# A nanobody against the toxin RelE, edit by edit

The surface this nanobody covers on RelE, a bacterial addiction module toxin, centers on a helix near the C-terminus. It extends across a neighboring strand and loop to a short helix near the N-terminus.

Target sequence: MNRIFIELPPFRRYLDDLQEGDDLLKEIQEALLEDPELGDVIPGTGGLRKMRHKGKGKGKSGGYRITYLHRPDVEKVYLIVLYAKNEQENLSEGEKRVLKHLVETLKSEGRRS

Starting nanobody: DVQLVESGGGSVQAGGSLRLSCAASGRSISTYTMAWFRQAPGKEREFVVAIYDSGGLTSYADSVKGRFTISVDNAKDTVYLQMNSLKPEDTAVYYCAAMRWLAPPNEKLLYWGLGTQVTVSS

Folding the sequences together gives this model.
Amino acid sequence: MNRIFIELPPFRRYLDDLQEGDDLLKEIQEALLEDPELGDVIPGTGGLRKMRHKGKGKGKSGGYRITYLHRPDVEKVYLIVLYAKNEQENLSEGEKRVLKHLVETLKSEGRRS
Amino acid sequence: DVQLVESGGGSVQAGGSLRLSCAASGRSISTYTMAWFRQAPGKEREFVVAIYDSGGLTSYADSVKGRFTISVDNAKDTVYLQMNSLKPEDTAVYYCAAMRWLAPPNEKLLYWGLGTQVTVSS
């Protein structure tokens, strides 16, 4: 399996603030290695996916949400946002438009590898 | 809780340059995605450029690549759009936007400025 995980700054910053962030990252990567399309596509974003993950650490009863982009053509997964279940609501149409352009940029940067 | 005020718009001849500013207040913009959109009369608001995480990854619309540059001064909480080689097709109201990646429930993730007019004469 040659899949490459690329952590964007919002994901990295949230992870770095967690006490057991390295363990959580490994769990997320293992889940996405098994099924990179595990998360549902977010409509209007050009292909962003949202997955749920219940961390194995103590005190994580609410679980986590991960926003990511799967690029099967270049075997990459971009880990974009990580947050606890209670920290984010559904994206507005304006937010989806900003995210759609991020997605288009990521698709351009990863193509031709 | 972020307020955005654009300035620097005006009239310029084709081939000229303008620099737009977007002053933010209320919260530091250092962890926001900052973007510029524009809207010409009778058209939908369209994406121009975004800078993710205040100096990280940037994304430009194809129509402005090579001509426009976004930058951020975190000390002043100000975002700039340098517009060079302006064309009449760039005529529009330019809007600054700030997107926060994380917020408590019921807080907005996206804020818009009031806009500044740019007019490019042939």

Residues are numbered sequentially along each chain, not by an antibody scheme, and edits always refer to the binder. All structures and binding effects described here are computed predictions, not measurements. Each step modifies the current lead, the best design so far, and is compared with it.

## Step 1: W101L and L102Y

In CDR3, Trp101 rests on the target's Pro10, Ile80, Val81, Leu99 and Leu102, while the binder's Leu102 meets the target's Tyr14 and Tyr83. With leucine and tyrosine in their places, the design ranks about the same, and the lead stands. Leu101 still reaches Pro10, Val81 and Leu99, and Tyr102 keeps its predecessor's partners, so much of the packing appears to survive.

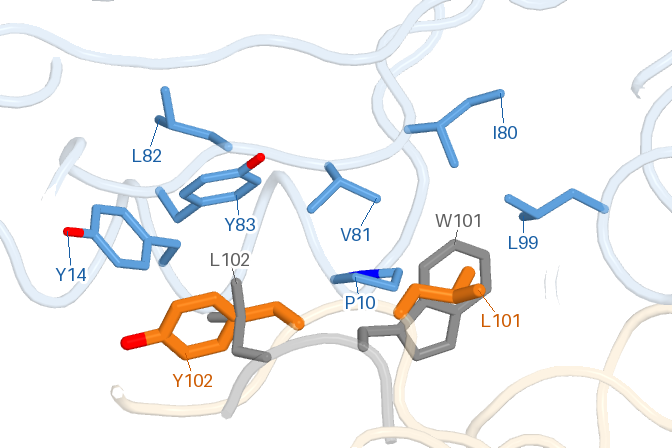
W101L and L102Y near the target's Pro10, Tyr14, Val81 and Tyr83, with old side chains gray, new ones orange and target residues blue. Each close-up shows one of several predicted models, with close polar atoms joined by dashes; the text counts only contacts that most of the models share.

## Step 2: M99I and L110H

CDR3's Met99 lies along the target's Glu95, Val98 and Leu99. The binder's Leu110 touches Gly94 and Glu95, with a backbone hydrogen bond to the latter. The paired edits are predicted to diminish binding and are dropped. The variant cannot be placed reliably on the target, so contacts offer no explanation.

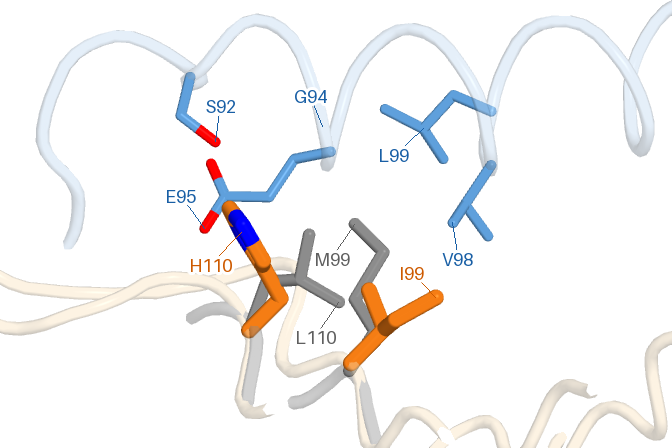
M99I and L110H, overlaid on the earlier pose, beside the target's Gly94, Glu95, Val98 and Leu99.

## Step 3: D53W and L102Y

Asp53 in CDR2 touches the target's Pro9 and Pro10 and forms a salt bridge with Arg13. The binder's Leu102 sits against Tyr14 and Tyr83. This variant outperforms the lead in silico and replaces it, carrying both edits forward.

Trp53 gives up the salt bridge but spreads over the target's Leu8, Pro9, Pro10 and Leu102, a nonpolar patch suited to a broad ring. Tyr102 keeps the same aromatic neighbors. The tryptophan is the likelier source of the gain, though it is not tested alone.

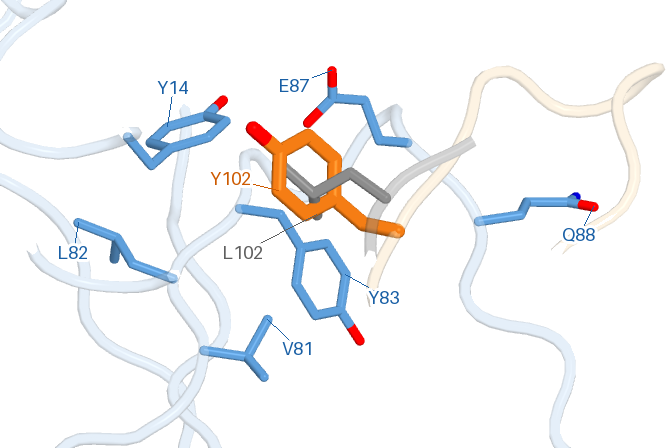
L102Y among the target's Tyr14, Val81, Tyr83 and Glu87.

## Step 4: L109P and L110F

The binder's Leu109 and Leu110 both contact the target's Glu95, and Leu110 also meets Gly94. Proline and phenylalanine here are expected to reduce affinity sharply, so neither is kept. No dependable binding arrangement emerges. Proline may distort the loop, or the ring may crowd the target's helix.

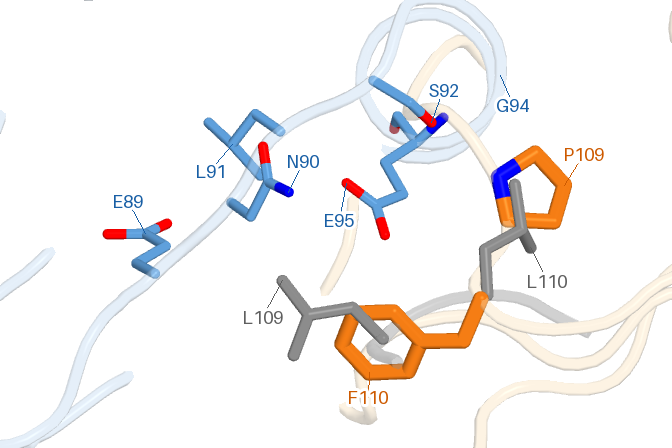
L109P and L110F, overlaid on the earlier pose, near the target's Asn90, Ser92, Gly94 and Glu95.

## Step 5: Y52R and Y102L

CDR2's Tyr52 lies against the target's Val98 and Leu102 and hydrogen-bonds to their backbone. The binder's Tyr102 contacts Tyr14 and Tyr83. The edited design ranks far lower and is set aside, its position on the target uncertain. Since the starting design accommodates leucine at 102, suspicion falls on Arg52, which would bring a charge to nonpolar neighbors.

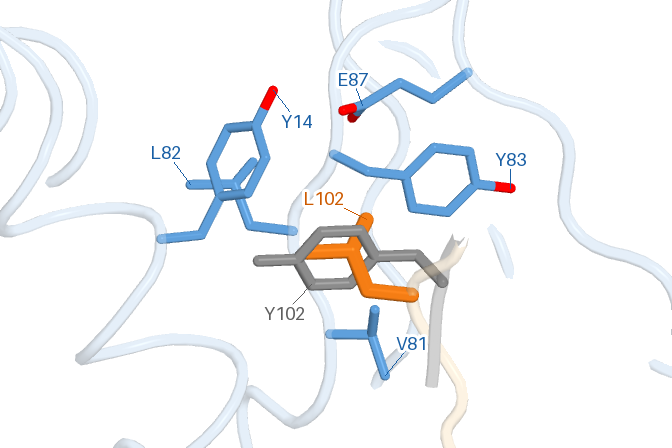
Y102L, overlaid on the earlier pose, next to the target's Tyr14 and Tyr83.

## Step 6: W101L and L109N

The binder's Trp101 now touches the target's Pro10, Val81, Leu99 and Leu102, and its Leu109 touches Glu95. Editing both leaves predicted binding essentially unchanged, and the lead stays. Leu101 retains only Val81 and Leu99, while Asn109 hydrogen-bonds to Glu95. As in step 1, the large ring at 101 seems dispensable.

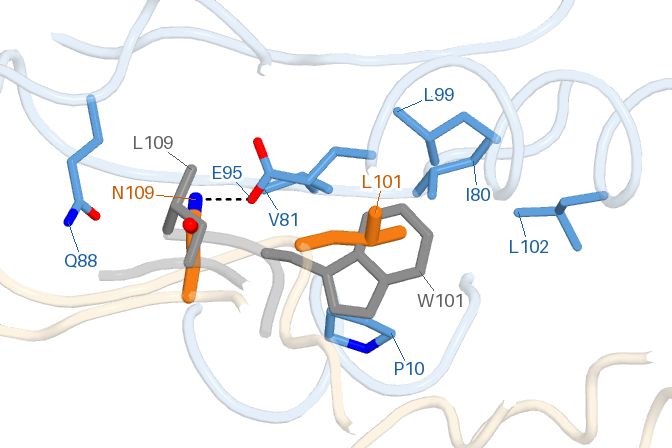
W101L and L109N with the target's Val81, Glu95 and Leu99.

## Step 7: Y52I and S59A

Tyr52 holds the target's Val98 and Leu102 through packing and hydrogen bonds. Ser59, also in CDR2, bonds to the target's Thr105 and the backbone of His101. The double edit underperforms badly in silico and is discarded.

Ile52 finds no lasting partner, Ala59 only grazes Thr105, and Trp53 loses the target's Leu102. Both edits remove a hydroxyl, which probably loosens CDR2 from the helix, but their shares cannot be separated.

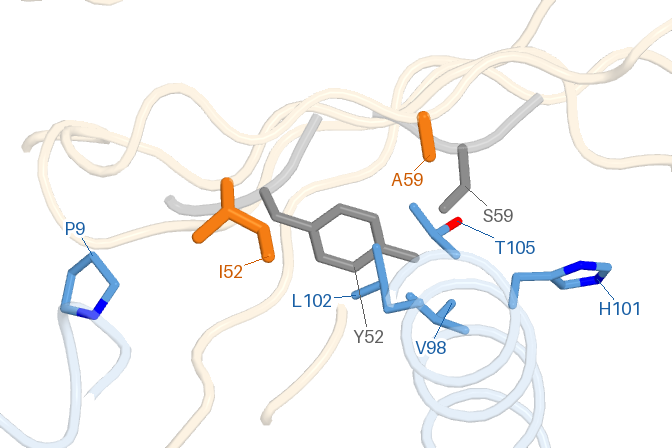
Y52I and S59A facing the target's Val98, His101, Leu102 and Thr105.

## Step 8: L110T

The binder's Leu110 lies against the target's Gly94 and Glu95, bonding to the latter through its backbone. Threonine here is predicted to boost binding greatly, and the variant becomes the current lead.

Thr110 touches and hydrogen-bonds to Glu95. Nearby contacts shift too: the binder's Phe37 gains Gly94, and Trp101 gains Glu95 and Val98 while losing the target's Leu102. A small hydroxyl-bearing side chain plausibly suits the polar start of this helix better than leucine does.

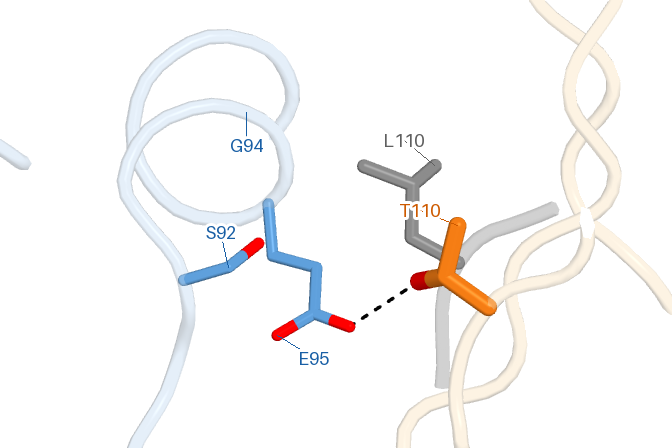
L110T beside the target's Ser92, Gly94 and Glu95.

## Step 9: L109H

The binder's Leu109 leans on the target's Glu95. With histidine there, the design ranks lower, so leucine stays. His109 contacts Gln88 instead. Losing Glu95 may be the cost, which would fit the asparagine of step 6 keeping that partner and being tolerated.

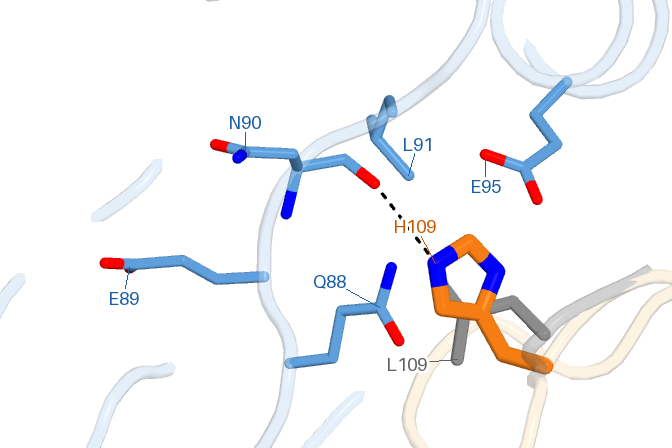
L109H near the target's Gln88 and Glu95.

## Step 10: M99F and W101N

The binder's Met99 contacts the target's Glu95 and Val98, and Trp101 covers those residues along with Val81 and Leu99. Together the edits are expected to enhance affinity, and both enter the current lead.

Phe99 lies over Gly94, Glu95 and Val98. Asn101 keeps Val81, hydrogen-bonds to Glu95 and pairs backbone to backbone with the target's Asn90, which the backbone of the binder's Arg100 also engages. Thr110 loses its bond to Glu95. A ring on the helix and a smaller residue at 101 may let CDR3 settle along the target's loop, though neither edit is isolated.

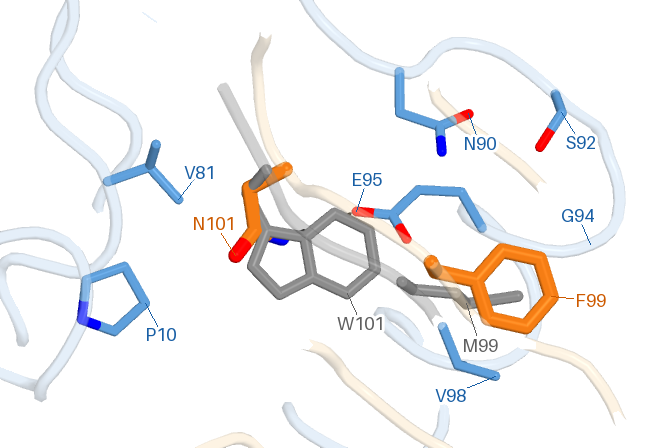
M99F and W101N among the target's Val81, Asn90, Gly94, Glu95 and Val98.

## Step 11: T31W

Thr31 in CDR1 touches the target's Arg13. Tryptophan makes no appreciable difference in silico and is not adopted. It meets the same arginine, as does the backbone of the binder's Ser30 now, but extra bulk here apparently adds little.

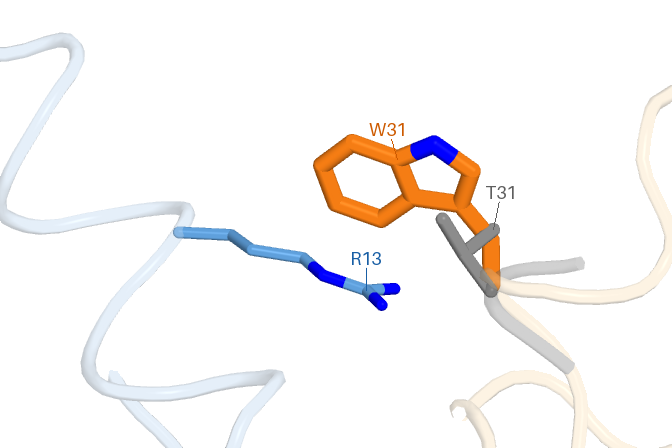
T31W next to the target's Arg13.

## Step 12: S54T

CDR2's Ser54 only brushes the target's Pro9 and Arg13. The threonine variant ranks level with the lead, which is retained. Thr54 makes no consistent contact, as might be expected at the rim of an interface.

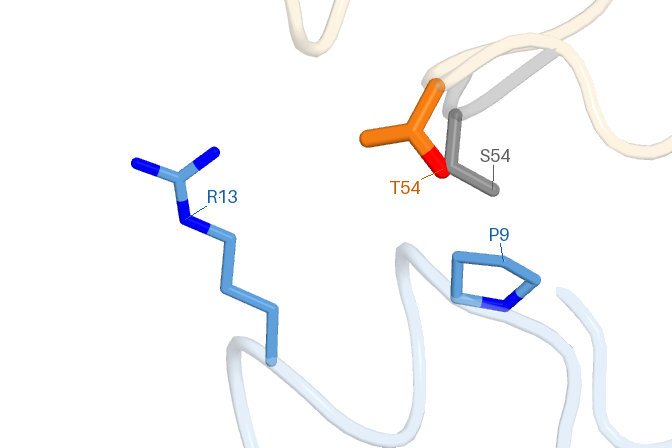
S54T near the target's Pro9 and Arg13.

## Step 13: W53A and L109A

Trp53 covers the target's Leu8, Pro9, Pro10, Ile80 and Leu102. The binder's Leu109 now lies against Gln88 and Asn90, with a backbone hydrogen bond to Asn90. Trimming both to alanine is predicted to diminish binding severely, and the lead holds.

Ala53 loses steady contact, Ala109 scarcely reaches Glu95, and Tyr52 shifts from the target's Val98 toward the prolines. Uncovering the nonpolar patch is a likely cause, consistent with step 3, although Ala109 may contribute.

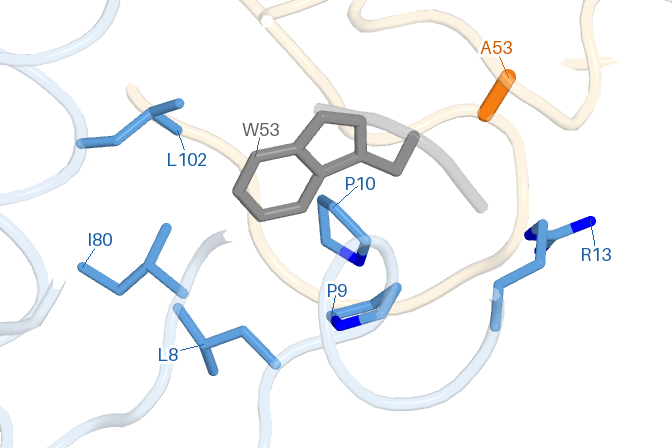
W53A by the target's Leu8, Pro9, Pro10, Ile80 and Leu102.

## Step 14: N101S

The binder's Asn101 touches the target's Val81, bonds to Glu95 and pairs with the backbone of Asn90. Expected affinity is about the same with serine, and asparagine remains. Ser101 preserves the Val81 contact and backbone pairing without the Glu95 bond, suggesting that this bond matters little.

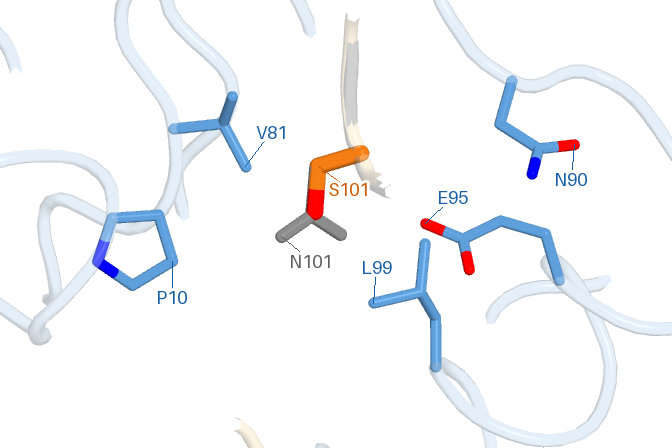
N101S with the target's Val81, Asn90 and Glu95.

## Step 15: T31D and Y102G

Thr31 meets the target's Arg13, while the binder's Tyr102 nestles among Tyr14, Val81, Tyr83 and Glu87. This combination ranks much lower and goes no further.

Asp31 forms a salt bridge with Arg13, but Gly102 has only a backbone bond to Gln88. The binder's Arg100 and Asn101 lose their bonds to Asn90, and Thr110 loses one to Ser92. Removing the ring and making the backbone more flexible probably unseats CDR3, though the aspartate's own effect is unknown.

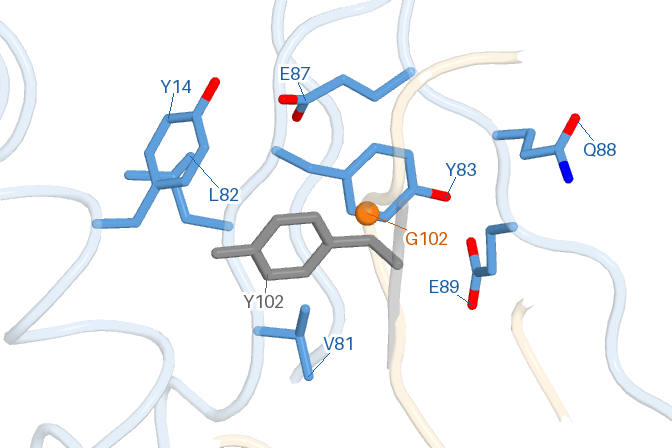
Y102G near the target's Tyr14, Val81, Tyr83, Glu87 and Gln88.

## Step 16: L57F and E107D

CDR2's Leu57 skims the target's Leu102, Leu106 and Glu109, and CDR3's Glu107 bonds to Gln88 through its backbone. The variant performs on a par with the lead in silico and is not taken up. Asp107 keeps the backbone bond. Phe57 settles against the target's Leu8, Leu102 and Leu106, and the contacts do not explain why this brings no gain.

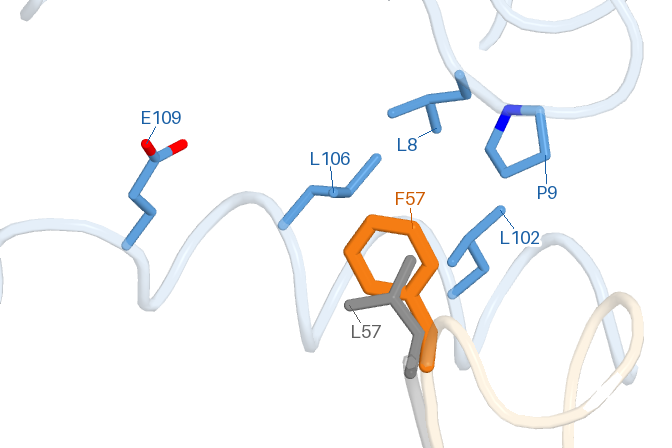
L57F beside the target's Leu8, Leu102 and Leu106.

## Step 17: L57P and N106K

The binder's Leu57 has only glancing contact with the target's helix, and its Asn106 with Gln88. A steep drop in affinity is expected from these edits, so both are left behind.

Pro57 remains marginal and Lys106 has no stable partner. Elsewhere, Trp53 loses the target's Ile80, and Arg100 and Asn101 lose their backbone bonds to Asn90. The damage seems indirect, perhaps through altered loop shapes.

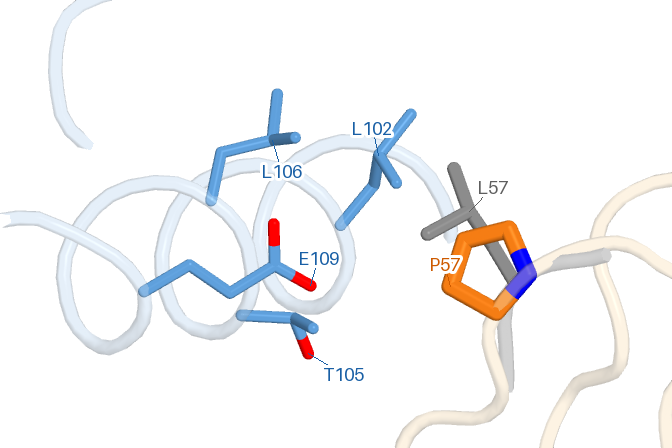
L57P near the target's Leu102, Thr105 and Leu106.

## Step 18: T58V and P104K

CDR2's Thr58 just reaches the target's Thr105, and CDR3's Pro104 makes a backbone hydrogen bond to Gln88. The pair underperforms in silico, leaving the lead in place. Val58 is similarly peripheral, but Lys104 only grazes Glu87 and Gln88, and Thr110 loses its bond to Ser92. The proline's rigidity may help hold CDR3 against the target's loop.

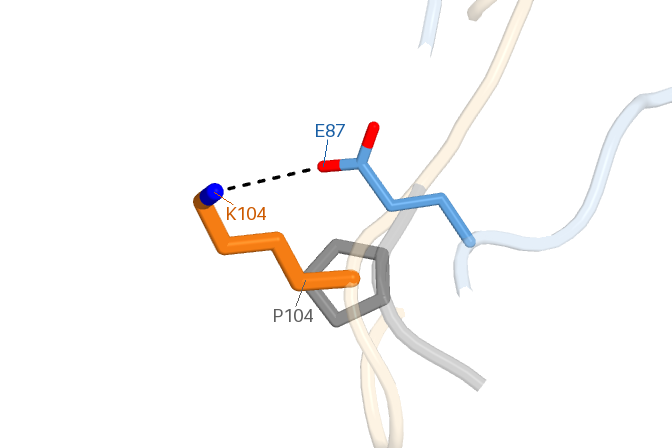
P104K next to the target's Glu87.

## Step 19: F99G and A103N

The binder's Phe99 covers the target's Gly94, Glu95 and Val98, and Ala103 pairs with the backbone of Gln88. The resulting design ranks far lower and is not kept. It has no trustworthy placement on the target. Glycine would strip a broad contact from the helix, but Asn103 could also disturb CDR3.

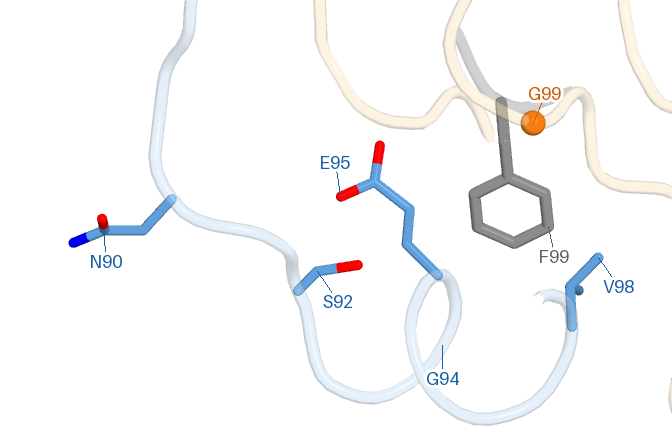
F99G, overlaid on the earlier pose, by the target's Gly94, Glu95 and Val98.

## The resulting design

The best design overall is the lead from step 10, carrying D53W, M99F, W101N, L102Y and L110T. It ranks far higher than the starting nanobody, and its interface is predicted with confidence.

Final sequence: DVQLVESGGGSVQAGGSLRLSCAASGRSISTYTMAWFRQAPGKEREFVVAIYWSGGLTSYADSVKGRFTISVDNAKDTVYLQMNSLKPEDTAVYYCAAFRNYAPPNEKLTYWGLGTQVTVSS

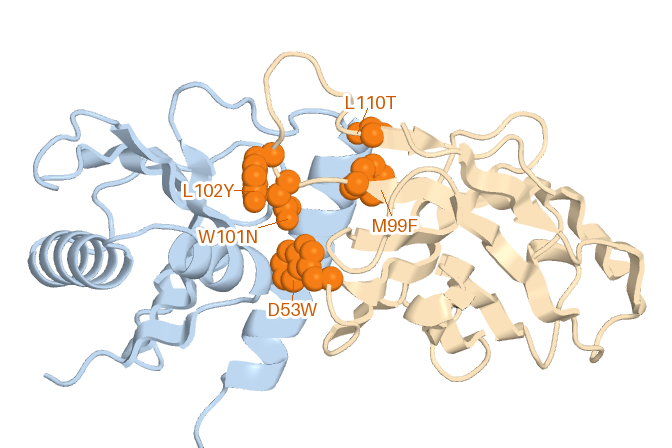
The whole final complex, with the target pale blue, the binder pale orange and side chains that differ from the start as orange spheres.

## What this target wants from a binder

On the target's C-terminal helix, the predictions favor aromatic packing combined with hydroxyl groups. The binder's Phe99 and Tyr52 flank the target's Val98, Tyr52 and Ser59 hydrogen-bond to the helix, and framework residues Phe37, Arg45 and Phe47 add support. Next to it, they favor a large ring at binder position 53 for the patch around the target's Pro9 and Pro10, and a substantial side chain at 102, tyrosine or leucine, against Tyr14 and Tyr83.

Along the target's loop from Gln88 to Ser92, the favored CDR3 binds largely through its backbone. The clearest single gain comes from a small polar threonine at 110, which ends up bonded to the target's Asn90 and Ser92. Asparagine or serine serves at 101, and leucine is preferred to histidine at 109. Positions 31 and 54 tolerate change without evident reward.

The predictions argue against replacing Tyr52, cutting positions 53, 99 or 102 down to alanine or glycine, and adding or removing loop prolines. These warnings all come from paired edits, so each points to a likely cause rather than an isolated one.